# Nanobody variants against a SnoaL-like protein

The target is a SnoaL-like domain-containing protein from *Steccherinum ochraceum*.

Target sequence: MSGSTDAPNTPSLQLQAFLRWADAMTVKQDPVALAASVTEDFQYQSLPKSTGLPARDKASFVEYASSLMAMMSDFKSDIHEVIETDDTITVHASGQATSITGALYANEYIIIVHVAKQADGEYKLSSMKEFVDSKGMTEFMAAETKRQQERAAQAAA

Starting nanobody, numbered sequentially: QVQLVESGGGLVQPGGSLRLSCAASGFTTPIYLTAWFRQAPGKEREGVSWLASRNDKTTYVDSVKDRFTISRHNANNTVYLQMNMLKPEDTAIYYCAAAVPDPDYPLDPRFNYWGQGTQVTVSS

The predicted pose of the binder on its target:
């Protein structure tokens, strides 16, 4: 049974902040819009920790995300569940995109965000933890690196 | 030896123009994103403009929109930043950066190649 009780027409101001971030990331693929969706003290963490990926401040996250946006096209996502408390939003989602070699990347996420109300009454994200299926991510990235290397070698031959 | 080499910086009066060049050499895998960053004294490095190779999509920060133009010339593997109507606040070291696949960092896509920077000074 669905846990959602949100009105179908209007997400909360807090959820709207997350949706602006998601739109910048997947639809606009726009580093400027992405930077505008988060606070100046924004902190990002990809999880699980065993992937070894570093925590990132705003500047480092925007650089990382810009590279990721350039690698992928044809983004599709489904939000399965949203749980909101005070200033925290937890999102269960899945998504897919196509790489520059034509390979399909698909993954499933638990995304935990904190939001902060701004002086104008709108919200921005102040932190994000993104739990991924690390097996799928690790296997895709390794295979994609190999595919790109093979294409470069064929072009040079 | 993979290299990005910036050129075209200099001293210019307010309202003037400069064209920065970023020449790429030695890359065996395609660059999929090129960007210009700048760092003014005492400030954090900030992105200025991005060019995606897949679709030639360009993005600019608001402070330079309609004054700066990023472009690519594939024949010489060079990305340019045409800077018009320069202002004193544009004074900074400008860096070219490229994102390419890197097998040493398969889980951390990022700008993995950077030029040494070129100084732009806008002063009367």
């Amino acid at each position: 049974m669905s846990g959602s009780t949100d009105a179908p027409n209007t997400p909360s101001l807090q959820l709207q902040a997350f949706l602006r971030w998601a739109d910048a990331m997947t639809v606009k693929q726009d580093p400027v819009a992405l930077a505008a969706s988060v606070t100046e003290d924004f902190q990002y963490q990809s999880l699980p920790k065993s992937t070894g990926l570093p925590a990132r401040d705003k500047a480092s996250f925007v650089e990382y995300a810009s590279s990721l946006m350039a690698m992928m096209s044809d983004f599709k996502s489904d939000i399965h569940e949203v749980i909101e408390t005070d200033d925290t939003i937890t999102v269960h989602a899945s998504g897919q995109a196509t790489s520059i070699t034509g390979a399909l990347y698909a993954n499933e996420y638990i995304i935990i965000v904190h939001v902060a109300k701004q002086a104008d009454g709108e919200y921005k994200l102040s932190s994000m933890k993104e739990f991924v299926d690390s097996k799928g991510m690790t296997e895709f990235m390794a295979a994609e690196t190999k595919r790109q290397q093979e294409r470069a070698a064929q072009a040079a031959a | 030896q993979v290299q990005l080499v910036e050129s075209g910086g200099g001293l210019v009066q307010p309202g003037g123009s400069l064209r920065l060049s970023c020449a790429a050499s030695g890359f065996t895998t395609p660059i999929y994103l090129t960007a210009w960053f700048r760092q003014a004294p005492g400030k954090e490095r900030e992105g200025v403009s991005w060019l995606a190779s897949r679709n030639d999509k360009t993005t600019y920060v608001d402070s330079v929109k309609d004054r700066f133009t990023i472009s690519r010339h594939n024949a010489n593997n060079t990305v340019y930043l045409q800077m018009n109507m320069l202002k004193p606040e544009d004074t900074a070291i400008y860096y070219c950066a490229a994102a390419v696949p890197d097998p040493d960092y398969p889980l951390d896509p990022r700008f993995n190649y950077w030029g040494q920077g070129t100084q732009v000074t806008v002063s009367s």

All structures and binding outcomes here are computed, and none comes from an assay.

## T29Q/P30E

In the binder's CDR1, T29 rests against target Q149 and P30 grazes A152. Predicted affinity is essentially unchanged, so the starting design remains the reference. E30 forms a salt bridge with target R151, while Q29 only brushes Q148 and Q149, so a gain may offset a loss.

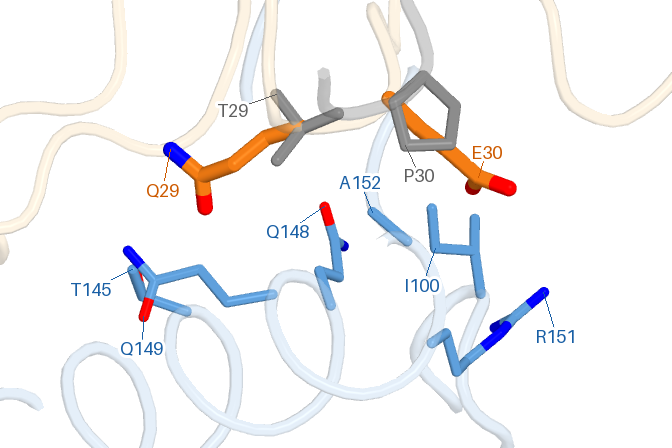
T29Q/P30E near target Q148, Q149 and R151, with old side chains gray, new ones orange and target residues blue. The close-ups each come from a single predicted structure, whose polar contacts are dashed; the text counts only contacts that most of the models share.

## Y32F/L33R/L107S

Binder Y32 contacts target A70, M71 and I100, L33 meets S66 and A70, and L107 in CDR3 covers L53, M137, T138 and M141. Predicted affinity falls sharply. No reliable pose emerges, perhaps because charged and polar groups replace two leucines on largely nonpolar surfaces.

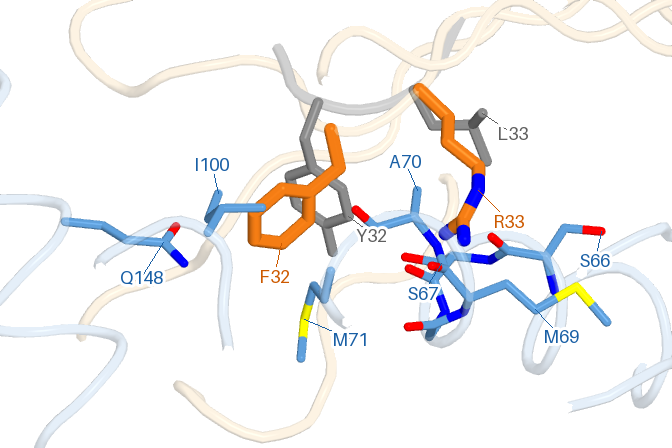
Y32F/L33R, overlaid on the reference pose, near target S66, A70 and M71.

## W50F/R54L

In CDR2, W50 lies against target P31 and V32, while R54 touches S73 and hydrogen-bonds to the backbone of A70 and M72. The variant is a poorer predicted binder. L54 meets target S73 and I100 but cannot make side-chain hydrogen bonds. The smaller F50 leaves P31 and V32, plausibly weakening a hydrophobic anchor.

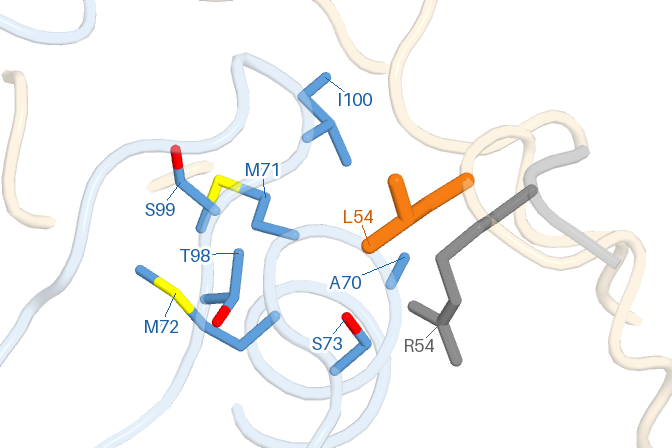
R54L near target A70, M72, S73 and I100.

## L33I/P103R

Binder L33 sits against target S66 and A70, and P103 in CDR3 against T145. The pair is predicted to be severely damaging. With no dependable pose, the cause is unclear, though isoleucine's branching or the loss of proline's rigidity could disturb the loops.

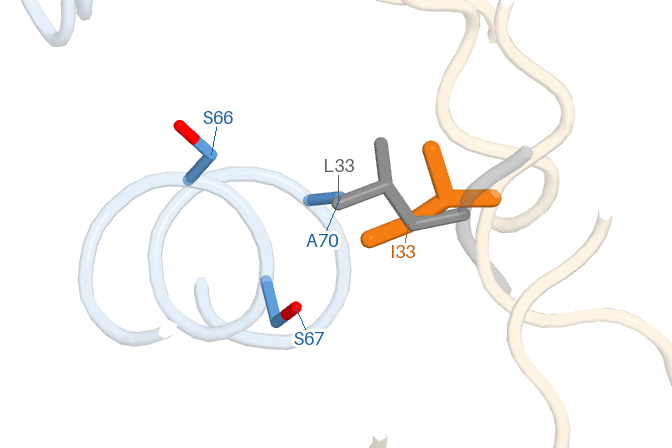
L33I near target S66, S67 and A70.

## P109I/F111L

In CDR3, P109 nestles among target Y64, L68, M71 and M141, and F111 touches E63 and S66. Predicted affinity rises, making this the reference. I109 keeps all those partners except M141, while L111 retains E63 and gains a backbone hydrogen bond to S67. The smaller leucine may let the loop settle against the helix.

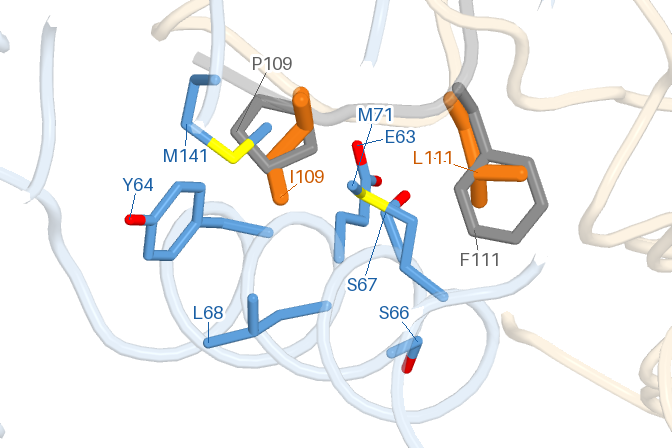
P109I/F111L near target E63, Y64, S67, L68 and M71.

## T29D/P103E/I109P

Binder T29 contacts target Q149, P103 meets T145 and Q149, and I109 touches Y64, L68 and M71. This is a much poorer predicted binder. D29 finds no stable partner, E103 makes a backbone hydrogen bond to target T145, and P109 misses Y64. Binder L107 picks up target Y105 and F140, suggesting that CDR3 sits differently.

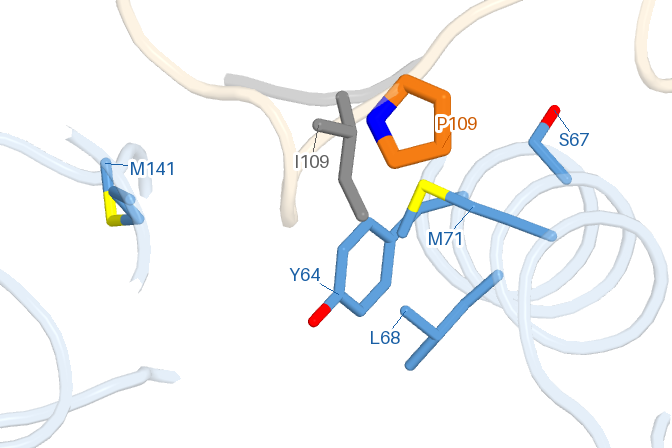
I109P near target Y64, S67, L68 and M71.

## P103E/I109P

The same two CDR3 changes, at positions facing target T145 and the Y64/L68/M71 patch, now come with T29 intact. Predicted affinity again decreases steeply, so D29 is not needed for the loss. P109 touches only target S67 and M71, and binder T29, P30 and P101 lose contacts along the Q148 helix, which may explain the result.

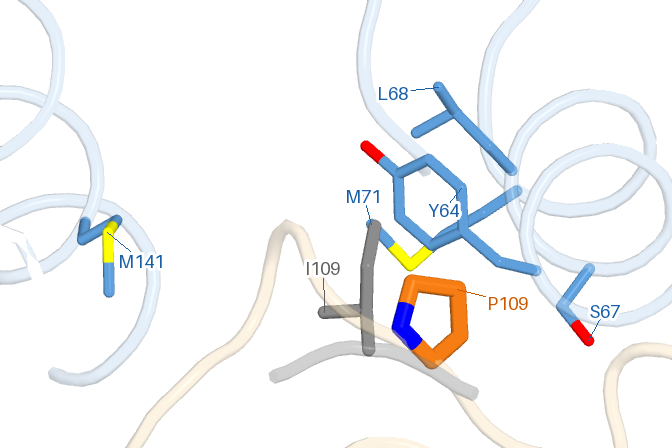
I109P near target S67, L68 and M71.

## R54G/L107A/I109P

Binder R54 lies against target S73 and I100, L107 spans T51, L53, M137 and M141, and I109 meets Y64, L68 and M71. The combination is predicted to be advantageous and becomes the reference. G54 barely reaches the target and A107 keeps only M141, but P109 now engages Y64, S67, L68, M71 and M141. Removing bulk may help the proline seat fully.

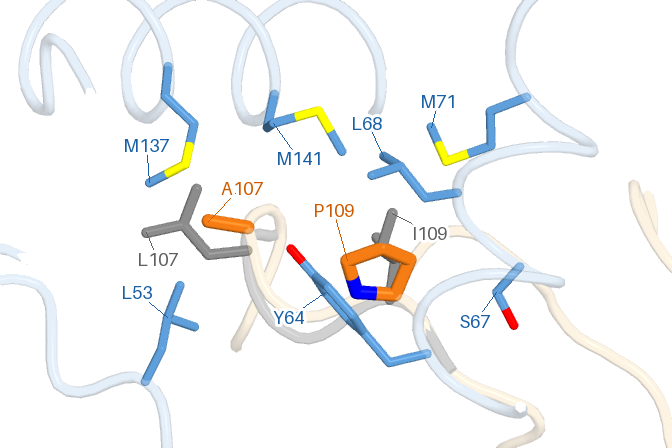
I109P/L107A near target Y64, L68, M71 and M141.

## T29S/P103E

Binder T29 and P103 touch target Q149 and T145, respectively. Predicted affinity increases, and both changes enter the reference. S29 hydrogen-bonds to target Q149, and E103 lies against the same glutamine, a plausible polar match. P103E earlier appeared in two much poorer predicted binders, so its effect may depend on its surroundings.

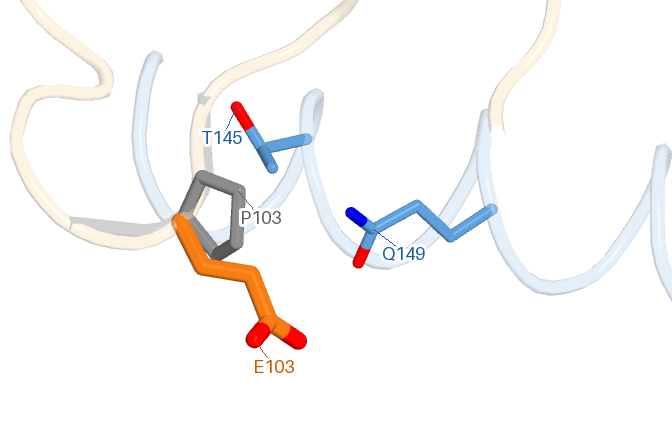
P103E near target T145 and Q149.

## T59E/P109I

T59 in CDR2 contacts target P31 and V32, while P109 meets Y64, S67, L68 and M141. Predicted affinity falls a long way. The binder shifts, leaving E59 against target A70 and I109 touching only M141. Isoleucine served in an earlier reference, so suspicion falls on a charge facing P31 and V32, or on the altered CDR3 context.

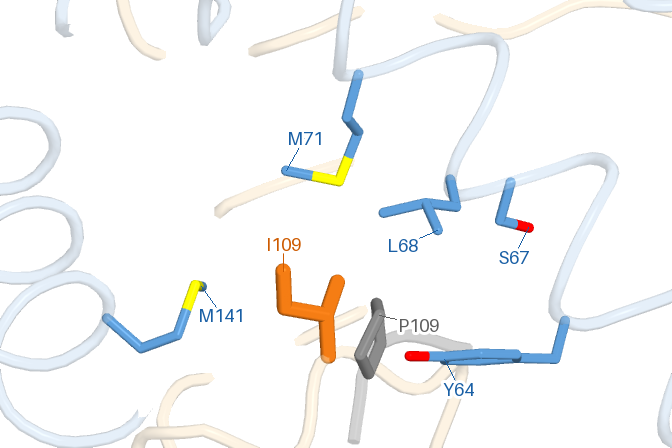
P109I near target Y64, L68 and M141.

## P30D/K57L/L111M

Binder P30 rests on target Q148 and A152, K57 hydrogen-bonds to the K28 backbone, and L111 engages E63. These changes are predicted to be highly damaging, and yield no credible pose. Leucine cannot reproduce lysine's side-chain hydrogen bond, which is one possible cause.

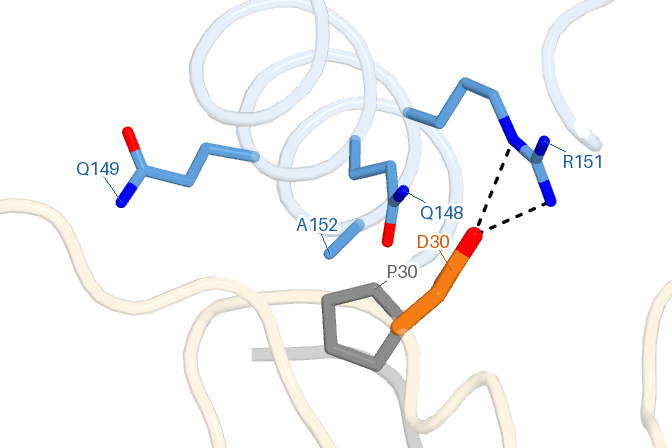
P30D near target Q148, R151 and A152.

## S29D/Y32V/W50Q

Binder S29 hydrogen-bonds to target Q149, Y32 covers S67, A70 and M71, and W50 covers P31 and V32. The result is a far poorer predicted binder. Its placement is uncertain, but removing two aromatic rings probably costs considerable packing.

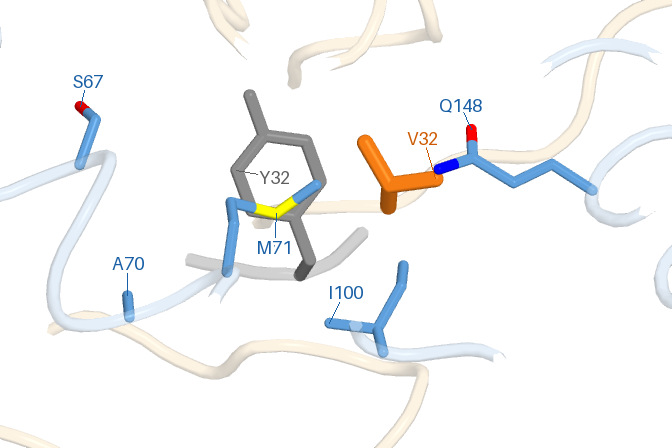
Y32V near target S67, A70 and M71.

## T59G/D108Y

Binder T59 touches target P31 and V32, while D108 lies against L53 and forms a salt bridge with R56. Predicted affinity decreases greatly, and no pose is trustworthy. Glycine offers no side chain and tyrosine no negative charge, so either could be responsible.

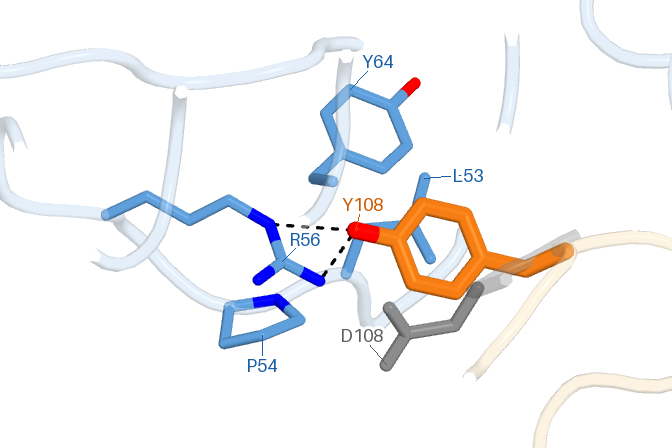
D108Y near target L53, R56 and Y64.

## P30M/P109T

Binder P30 meets target Q148 and A152, and P109 meets Y64, S67, L68 and M141. The pair is predicted to be tolerated, without displacing the reference. M30 reaches target I100, Q148 and R151, while T109 hydrogen-bonds to the backbone of Y64 and L68. These gains may balance the loss of binder S29's hydrogen bond.

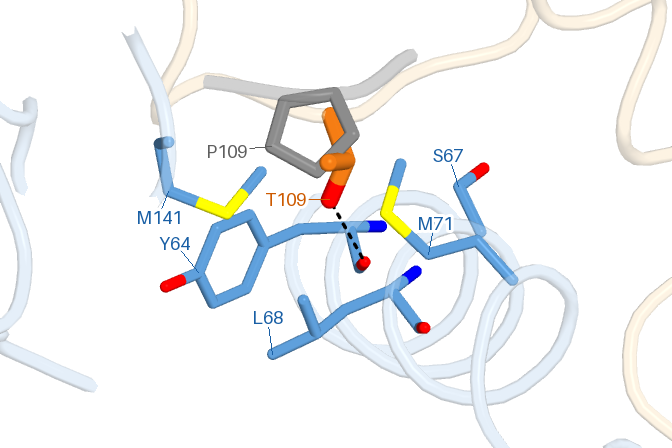
P109T near target Y64, S67 and L68.

## E103Q/A107L

In CDR3, E103 touches target Q149 and A107 touches M141. Predicted affinity falls markedly. Yet Q103 hydrogen-bonds to target Q149, and L107 spreads over M137, T138 and M141. These richer contacts do not explain the loss.

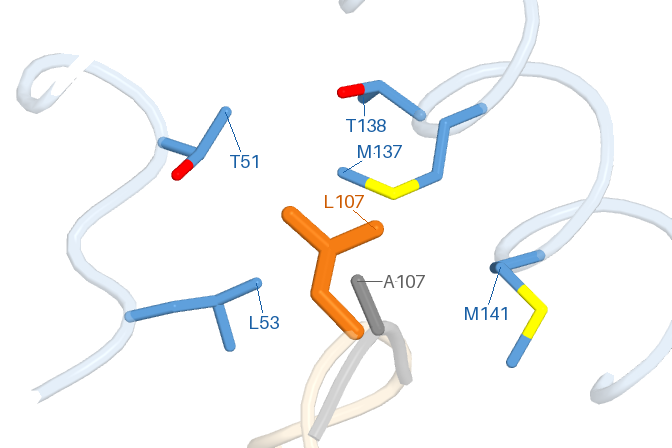
A107L near target M137, T138 and M141.

## Y32S/P106E

Binder Y32 covers target S67, A70 and M71, and P106 rests on M141 and A142. The variant is a much poorer predicted binder. The pose moves, and both new residues merely skim the target. Polar replacements probably suit these largely nonpolar surfaces poorly.

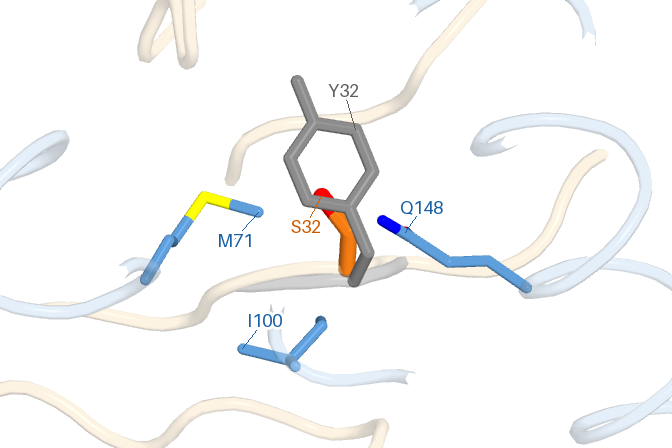
Y32S near target M71, I100 and Q148, with the old binder overlaid on the new pose.

## S29P/P106R/L111Y

Binder S29 hydrogen-bonds to target Q149, P106 contacts M141 and A142, and L111 engages E63. Predicted affinity decreases drastically, with no convincing pose. The lost hydroxyl, a charge beside target M141 and added bulk at binder position 111 are all possible causes.

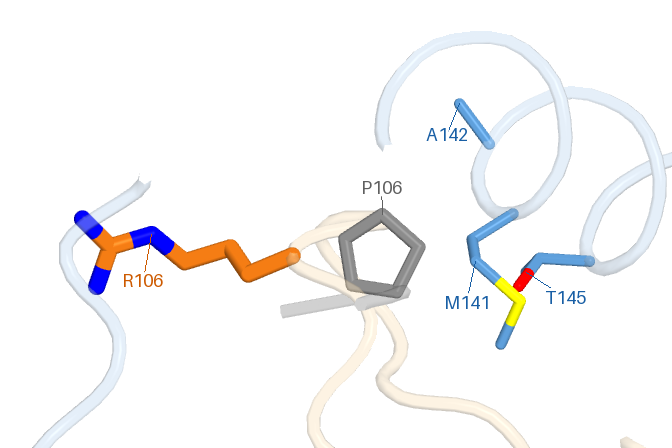
P106R, overlaid on the reference pose, near target M141, A142 and T145.

## Y32W/T59Y

Binder Y32 lies over target S67, A70 and M71, and T59 over P31 and V32. The pair is predicted to be strongly damaging. The binder repositions, with W32 meeting target M71 and Q148, and Y59 meeting A70 and hydrogen-bonding to the Q29 backbone. The larger rings may not fit the earlier arrangement.

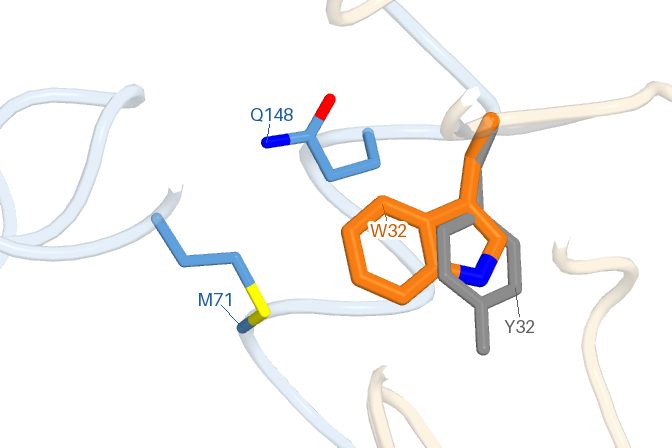
Y32W near target M71 and Q148, with the old binder overlaid on the new pose.

## What the target asks of a binder

The best design carries T29S/R54G/P103E/L107A/F111L. It is a far better predicted binder than the start, with a confidently modelled interface.

Final sequence: QVQLVESGGGLVQPGGSLRLSCAASGFTSPIYLTAWFRQAPGKEREGVSWLASGNDKTTYVDSVKDRFTISRHNANNTVYLQMNMLKPEDTAIYYCAAAVPDEDYPADPRLNYWGQGTQVTVSS

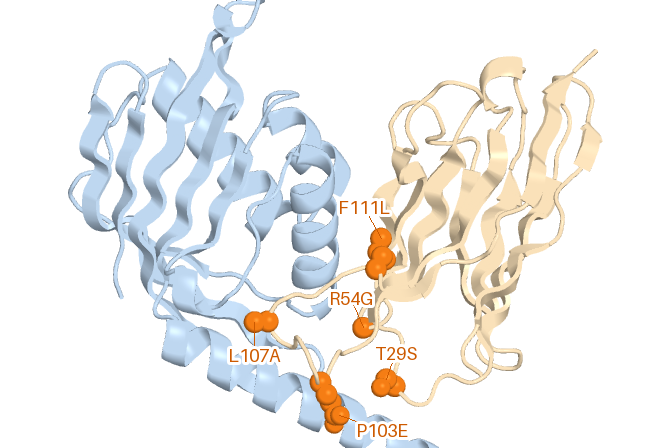
The final complex, with the target pale blue, the binder pale orange and side chains that differ from the start as orange spheres.

Because changes always came in groups, single-position preferences are inferences. The predictions favor a largely nonpolar core: binder Y32 and L33 on the target helix around A70, W50 and T59 on P31 and V32, and P106 and a small A107 on M141. Binder position 109 needs a compact side chain against target Y64 and L68, with proline, isoleucine or threonine serving according to context. Position 54 can do without a side chain.

Around this core, the predictions favor binder S29 and E103 at target Q149, K57 at the K28 backbone, D108 paired with R56, and L111 beside E63. Binder position 30 appears permissive, accepting glutamate or methionine in otherwise comparable designs.

They disfavor replacing binder Y32 or W50, putting charge at 33, 59 or 106, and giving up the D108 salt bridge. Extra contacts alone do not ensure higher predicted affinity, so CDR3 changes are best judged together.